# Recognition of a streptococcal sensor histidine kinase by a minibinder

The target is a sensor histidine kinase from Streptococcus, possibly a single domain of it: MTSEQEKVLIQRKLLEAQFNPHFLYNSLESIKILMYIDPKKAEKMILALNRVLRYSISTESDAVTLEQDMAILKDYLLVNQIRFHQLKVSLHYDQSLAQLRIPKLFLLPLVENALKYGMTARHDLSVAVEVTCQEKLICFTVSDNGPDFSRHFQETLDAYVKSGATEHGLVNSYSRLVMFYPSTKIGLSLAESKKGIQLQFERKQACYE

The starting design is a minibinder of 78 residues: MSDEEMDEAYPRVSEVHDRAVELDEAGRLTDEEMSELASRIIEIYGPQNLVYAYAQAGDNPVMQRAAMAAAEKVRDAQ

Computed backbone of the complex, before any changes:
Amino acid sequence: MTSEQEKVLIQRKLLEAQFNPHFLYNSLESIKILMYIDPKKAEKMILALNRVLRYSISTESDAVTLEQDMAILKDYLLVNQIRFHQLKVSLHYDQSLAQLRIPKLFLLPLVENALKYGMTARHDLSVAVEVTCQEKLICFTVSDNGPDFSRHFQETLDAYVKSGATEHGLVNSYSRLVMFYPSTKIGLSLAESKKGIQLQFERKQACYE
Amino acid sequence: MSDEEMDEAYPRVSEVHDRAVELDEAGRLTDEEMSELASRIIEIYGPQNLVYAYAQAGDNPVMQRAAMAAAEKVRDAQ
């Protein structure tokens, strides 16, 4: 395999990891069904899908604002809510962070994992995306009420991250954020009925309103 | 469709899923059997909720075909 063929393969794998091909295919099939039984919902889904796709296929560029990225992530979650009757989603970010520069769609792999593994385990999946700021600490949390992380995964998190295999969604999200904010740390959020991934870093200026 | 109605639907859909897989693996999934599976799906979800039948099929191609067949039955009845 030549160096050019290797670059093309890597670029394809990065595109596939950023965007699950099943999401696109299944969304289009769902739209076909909705065209016959609920055309207004079909239109709503088409519009959301179009915004997600246009944003996703733009060339990888400089950082985007948190506000821009969260709007698209909300559309992505809306498409899934139309497909899955009992799926509950919440997305919240501290408005003081609206202009924070972040890697484009770096949280998407975490959200995709929450949906993928959670939907096989329960019909009433709940997925939450939260971005908070306390003084200088900025924290991104993606959580869900799907199956708990295994004890082995919890004990090997650092090795998992150090592997550098970006096809793992968690490693992809972490690696991209570290490139913007080298102090980025990753951790697990464990609660009675929810678990999640946290990515956090310190900024130079404290958050205040 | 209420959350309670949907919760009651899941076991019935699971039975349809198991029947569909059994027929497909045995090479006995005829057009007539597919039409019966589609009719059961319509009975379970109702015609306006068939998008959920497709989503519930996941990556199972036989169940995806059955859900689409159900939607086509509803379309053709209009």

The site has a helical part and a loop part. On the helical side, the target presents polar Asn26, Glu29 and Ser30 beside hydrophobic Ile33, Leu34, Tyr36 and Ile37. On the other, its Arg83 leads into a loop bearing Phe84, His85 and Gln86, with His123 in another loop nearby. The binder's first helix meets the loops, its fourth lies against the helical side, and its third spans the two.

All structures and binding effects described here are inferred by computation, and none has been observed in an experiment. Each mutant is made from the running best, initially the starting design, and compared with it.

## 1. Met6 to Phe

Our model suggests that changing Met6 to Phe has little effect on recognition of the target. In the binder's first helix, Met6 rests against the target's His85, and the broader ring also reaches Gln86 and His123. The binder's Asp7 gains a hydrogen bond to His123, while its Tyr10 loses one to Gln86. The wider contact brings no clear benefit, and Met6 stays.

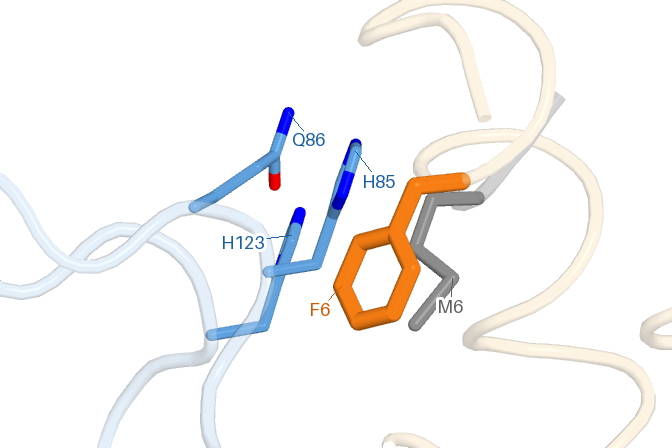
Met6 to Phe beside the target's His85, Gln86 and His123, with the old side chain gray, the new one orange and target residues blue. Here and below, any dashes link polar atoms that lie close in one sampled model; the text follows the consensus of the predictions, so the two can differ.

## 2. Gln56 to Tyr

In terms of predicted binding, Gln56 to Tyr is neither a gain nor a loss. Gln56, in the third helix, only grazes the target's His123. Tyrosine lies against Phe84, Met119 and His123 and hydrogen-bonds to the backbone of His85, Gln86 and His123. The binder again gains the Asp7 bond to His123 and loses the Tyr10 bond to Gln86. These contacts do not explain the unchanged outcome, and the edit is set aside.

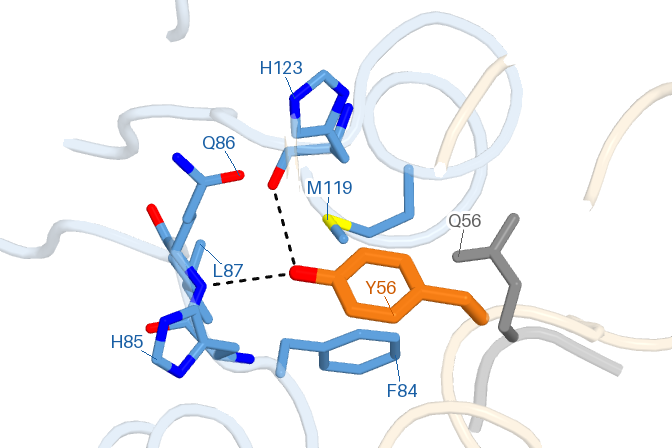
Gln56 to Tyr among the target's Phe84, His85, Gln86, Met119 and His123.

## 3. Tyr52 to His

The Tyr52 to His mutant is expected to do essentially nothing to binding. Tyr52, in the third helix, lies across the target's Arg83, Phe84 and His85. Histidine packs only against His85 but adds a hydrogen bond to the backbone of Arg83, and the binder's Asp7 bonds to His123. Polar contacts may make up for the smaller ring. The starting design remains the running best.

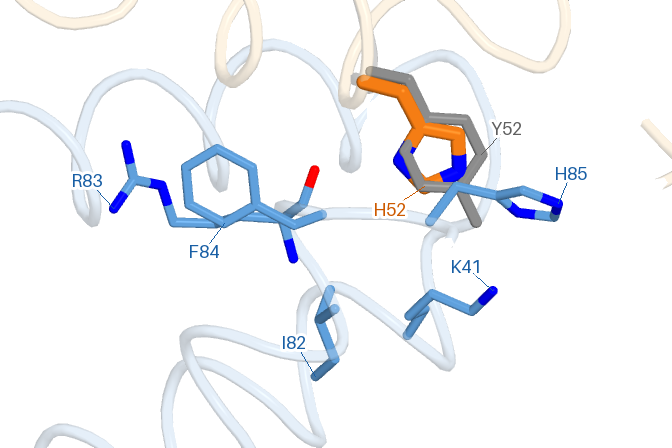
Tyr52 to His with the target's Arg83, Phe84 and His85.

## 4. Ala55 to Met

The Ala55 to Met mutant is predicted to bind far less tightly than the running best. The methyl group of Ala55 sits on the third helix against the target's Arg83 and Phe84. With methionine, the model finds no reliable placement for the binder. The likely cause is crowding where the two proteins already approach closely, and the edit is rejected.

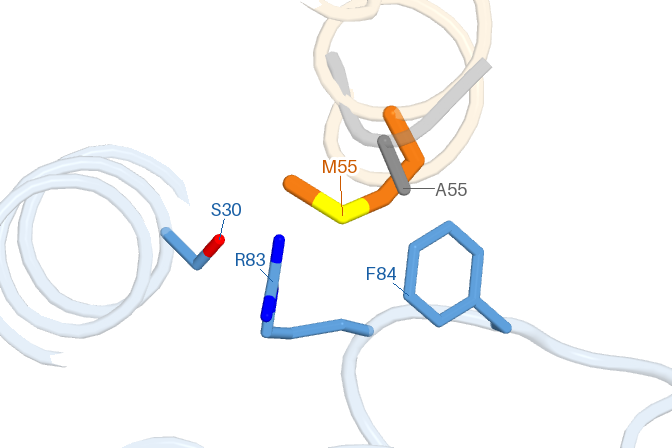
Ala55 to Met near the target's Ser30, Arg83 and Phe84.

## 5. Ala55 to Gly

Our model suggests that Ala55 to Gly enhances recognition of the target. Lacking the methyl group, this position hardly meets the target's Arg83 and Phe84, but the binder's Asp59 now rests against His22 and hydrogen-bonds to Asn26. Glycine usually costs a helix some stability. Here the extra room may let the binder settle more favorably, a reading consistent with the methionine result. The Gly55 mutant becomes the running best.

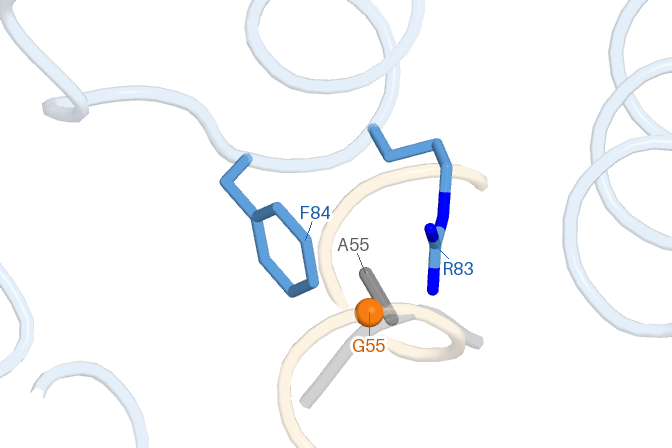
Ala55 to Gly opposite the target's Arg83 and Phe84.

## 6. Ser2 to Glu

For computed binding, Ser2 to Glu is neither a step forward nor a step back. Both side chains, in the binder's N-terminal loop, make only glancing contact with the target's His85. The added charge probably faces solvent, and Ser2 is retained.

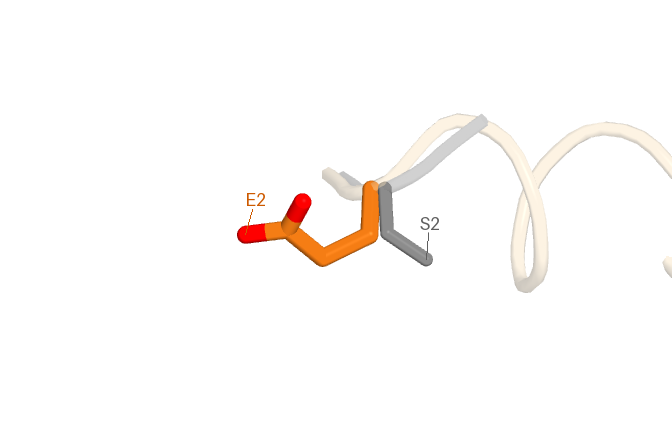
Ser2 to Glu, with no target residue close enough to be drawn.

## 7. Leu50 to Phe

The predicted effect of Leu50 to Phe is to reduce binding sharply. Leu50, in the third helix, meets the target's Ile37 in an aliphatic pairing, and the mutant yields no trustworthy complex. Phenylalanine is also hydrophobic, so its larger, rigid shape is the likely difficulty, either at the interface or within the binder. Leu50 stays.

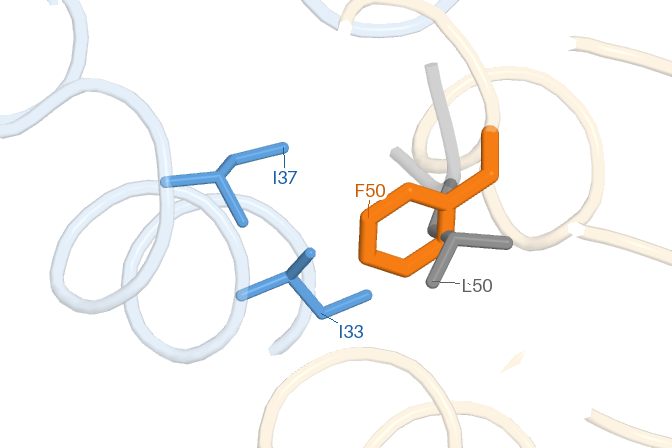
Leu50 to Phe near the target's Ile33 and Ile37.

## 8. Tyr54 to Asp

The Tyr54 to Asp mutant is modelled as binding less tightly than the running best. From the third helix, Tyr54 lies along the target's Asn26, Glu29 and Ile33 and hydrogen-bonds to Asn26. Aspartate keeps Ile33, bonds to Ser30, and forms a salt bridge and a backbone hydrogen bond with Arg83. The binder's Met68 shifts from Glu29 to Lys32, and its Asp3 loses contact with Gln86. The new polar links apparently cannot replace the ring and its bond to Asn26, so the edit is dropped.

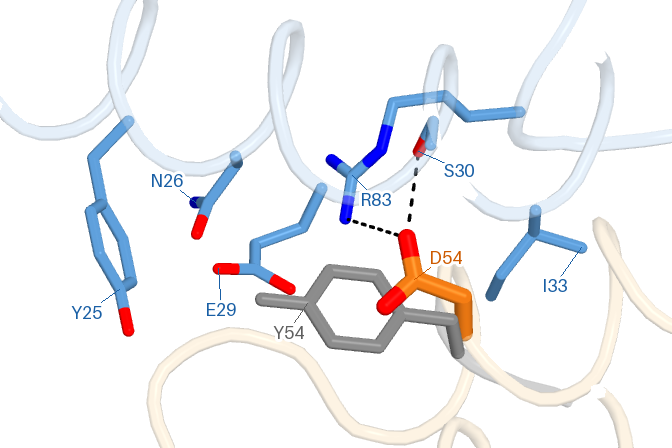
Tyr54 to Asp amid the target's Asn26, Glu29, Ser30, Ile33 and Arg83.

## 9. Gly58 to Val

Our model suggests that Gly58 to Val hinders recognition of the target. Gly58, in the loop after the third helix, just brushes the target's Asn26. Valine reaches Phe84 and Thr120, but the binder's Asp59 loses both His22 and Asn26, and its Tyr52 comes away from Arg83. A side chain that branches close to the backbone may force this loop into a less useful shape. Gly58 is kept.

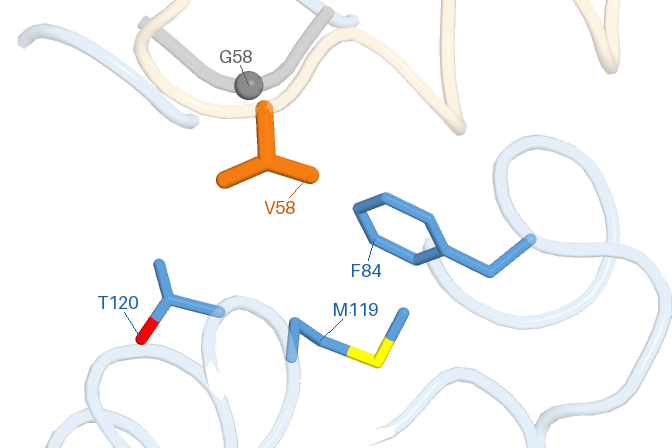
Gly58 to Val facing the target's Phe84, Met119 and Thr120.

## 10. Gly58 to Phe

In predicted binding, Gly58 to Phe is level with the running best. Where glycine offers almost no contact, the ring lies against the target's Phe84, Met119 and Thr120. The binder's Met68 loses Glu29, but Asp59 holds its partners. Since this larger residue is tolerated, valine's difficulty seems to be its branching more than its bulk. The edit is not carried forward.

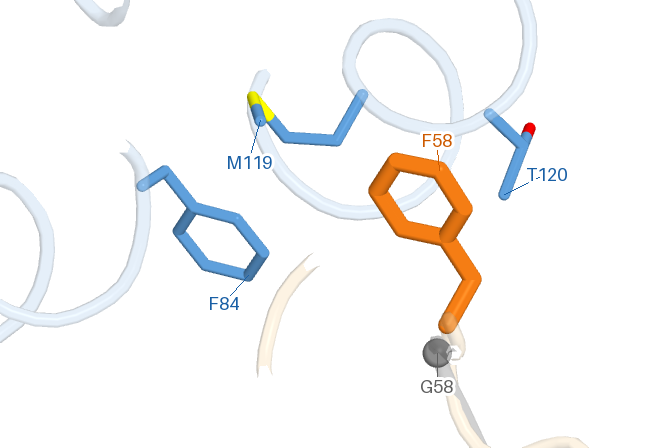
Gly58 to Phe facing the target's Phe84, Met119 and Thr120.

## 11. Gln64 to Glu

The Gln64 to Glu mutant is expected to reduce binding greatly. Gln64, in the fourth helix, hydrogen-bonds to the target's Asn26, which glutamate scarcely reaches. The binder's Asp59 also loses His22 and Asn26, and its Met68 loses Glu29. Although similar in shape, glutamate cannot donate a hydrogen bond, and its charge may be unwelcome near the binder's Asp59 and the target's Glu29. Gln64 remains.

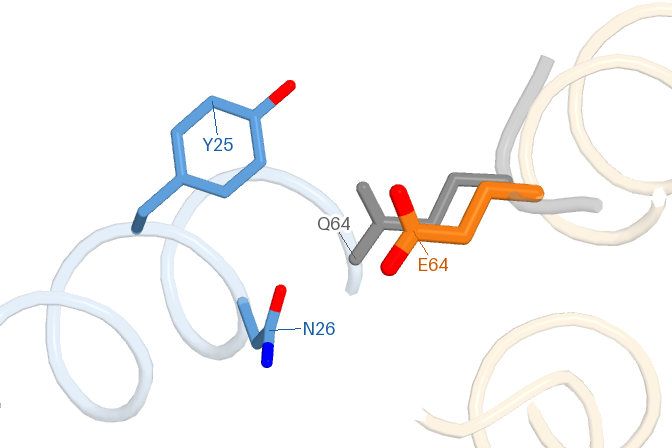
Gln64 to Glu beside the target's Tyr25 and Asn26.

## 12. Val51 to Tyr

The Val51 to Tyr mutant is predicted to bind much more weakly than the running best. Val51, in the third helix, nestles against the target's Ser30 and Leu34. Tyrosine extends to Ile33, Leu34, Lys41 and Ile82 and hydrogen-bonds to Lys41. The binder's Asp3 trades contact with Gln86 for a salt bridge to Lys88, its Tyr52 trades contact with Arg83 for a hydrogen bond to His85, and its Tyr54 loses the bond to Asn26. The large ring probably displaces the helix, and the edit is discarded.

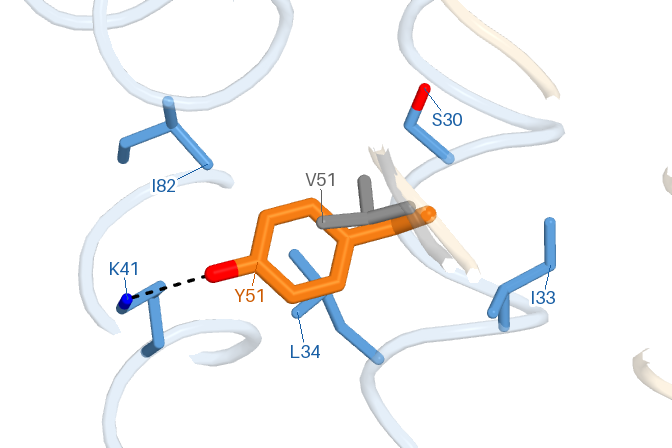
Val51 to Tyr among the target's Ser30, Ile33, Leu34, Lys41 and Ile82.

## 13. Leu50 to Asp

Our model suggests that Leu50 to Asp severely hinders recognition of the target. Leucine's contact with the target's Ile37 gives way to a complex that cannot be placed with confidence. A carboxylate is costly to bury against hydrocarbon. Together with the phenylalanine result, this suggests that the position needs both nonpolar character and a suitable shape. Leu50 is again retained.

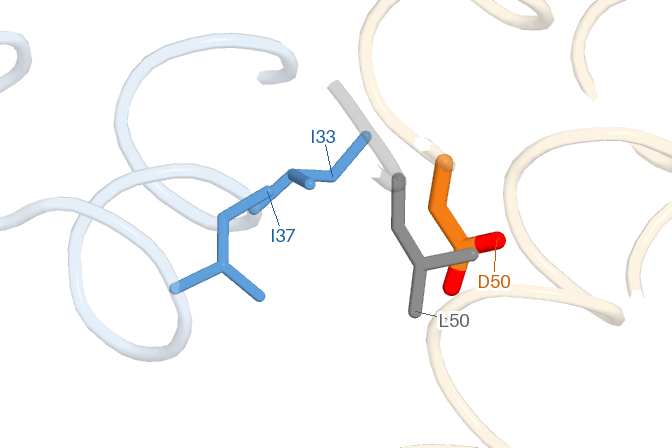
Leu50 to Asp near the target's Ile33 and Ile37.

## 14. Tyr54 to Leu

In terms of predicted binding, Tyr54 to Leu is a long step backward. Leucine keeps the target's Glu29 and Ile33 and adds Ser30, but gives up tyrosine's packing and hydrogen bond at Asn26. The binder's Asp59 also loses its bond to Asn26, and its Leu50 leaves Ile37. Both replacements at position 54 thus abandon Asn26, and aspartate may fare less badly because it finds other polar partners. Tyr54 stays.

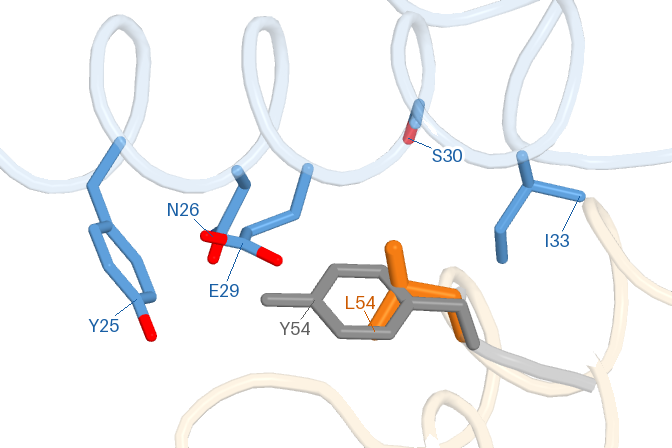
Tyr54 to Leu along the target's Asn26, Glu29, Ser30 and Ile33.

## 15. Gln56 to Tyr

Made on the Gly55 design, Gln56 to Tyr is predicted to improve binding. As in mutant 2, a marginal contact with the target's His123 becomes packing against Phe84, Met119 and His123, with hydrogen bonds to the backbone of His85, Gln86 and His123. This time the binder's Asp3 also gains a salt bridge to Lys88. The two mutants differ only at position 55, so the benefit appears to depend on glycine there, perhaps because it lets the helix seat the ring with less strain. This mutant becomes the running best.

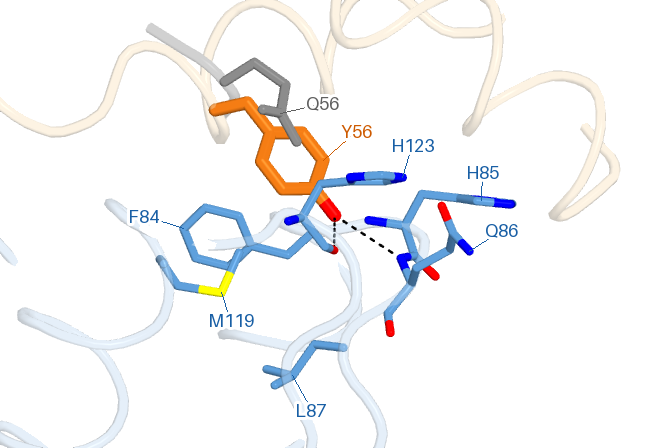
Gln56 to Tyr with the target's Phe84, His85, Gln86, Met119 and His123.

## 16. Met6 to Glu

The Met6 to Glu mutant is computed to bind far less tightly than the running best. Met6 now lies against the target's His85 and Gln86, whereas glutamate touches His85 and His123 and hydrogen-bonds to Gln86. The binder loses the packing of Met1 on His85, the Asp3 salt bridge to Lys88 and the Tyr56 bond to the Gln86 backbone. Since phenylalanine was tolerated in the starting design, the charge is the likelier problem, particularly beside the binder's acidic Asp3 and Asp7. Met6 is kept.

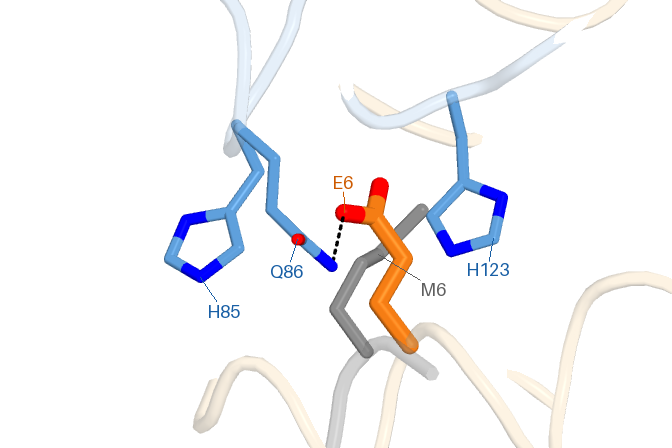
Met6 to Glu beside the target's His85, Gln86 and His123.

## 17. Tyr52 to Glu

Our model suggests that Tyr52 to Glu strongly hinders recognition of the target. Of tyrosine's partners on the target, Arg83, Phe84 and His85, glutamate keeps only His85, and the binder's Met1 and Met6 no longer pack against that residue. Histidine made similarly limited packing in the starting design without penalty, but it kept a ring and bonded to the Arg83 backbone. Glutamate does neither and adds a charge, which may explain the difference. The edit is not adopted.

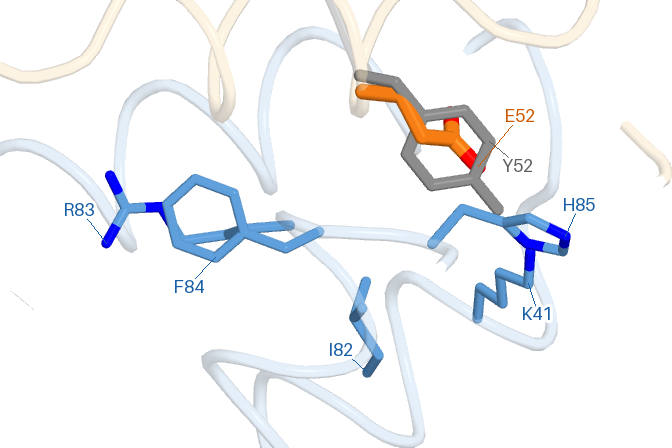
Tyr52 to Glu with the target's Arg83, Phe84 and His85.

## The resulting design

The best design overall is mutant 15, which carries Ala55 to Gly and Gln56 to Tyr. It is predicted to bind far better than the starting design, with a confidently modelled interface.

Its sequence is: MSDEEMDEAYPRVSEVHDRAVELDEAGRLTDEEMSELASRIIEIYGPQNLVYAYGYAGDNPVMQRAAMAAAEKVRDAQ

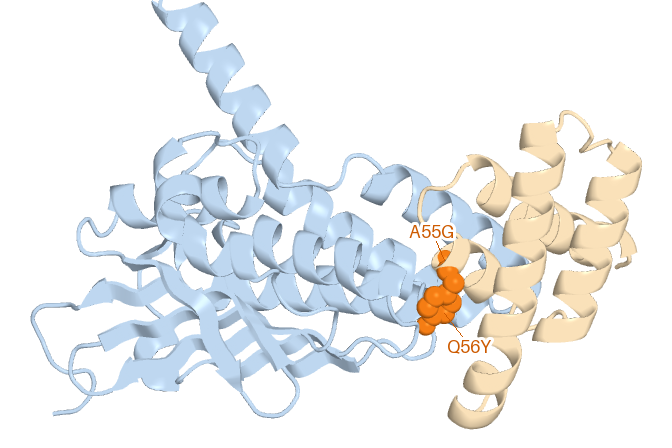
The whole final complex, with the target pale blue, the binder pale orange and the side chains that differ from the start as orange spheres.

## What this target wants from a binder

The predictions favor an interface built around the binder's third helix. Glycine suits position 55, opposite the target's Arg83 and Phe84. With it in place, tyrosine at 56 supplies a ring for Phe84, Met119 and His123 and a hydroxyl for the loop backbone. Position 52 favors a ring against His85, and position 54 a tyrosine that spans Ile33 and Asn26. The binder's Asp59 and the neutral amide of Gln64 complete the hydrogen bonding around Asn26.

Modest aliphatic side chains are preferred at 50 and 51, near the target's Ile37 and Leu34, and a nonpolar one at 6, beside His85. The binder's Asp3 and Asp7 add polar links to Lys88, Gln86 and His123, and its Met68, Ala71 and Arg75 cover Ile33 and Tyr36, although none of these was varied.

The predictions argue against added bulk at 50, 51 and 55, valine at 58, leucine at 54, and acidic side chains at 6, 50, 52, 54 and 64. They favor new contacts that leave the existing ones around the target's Asn26 and His85 intact.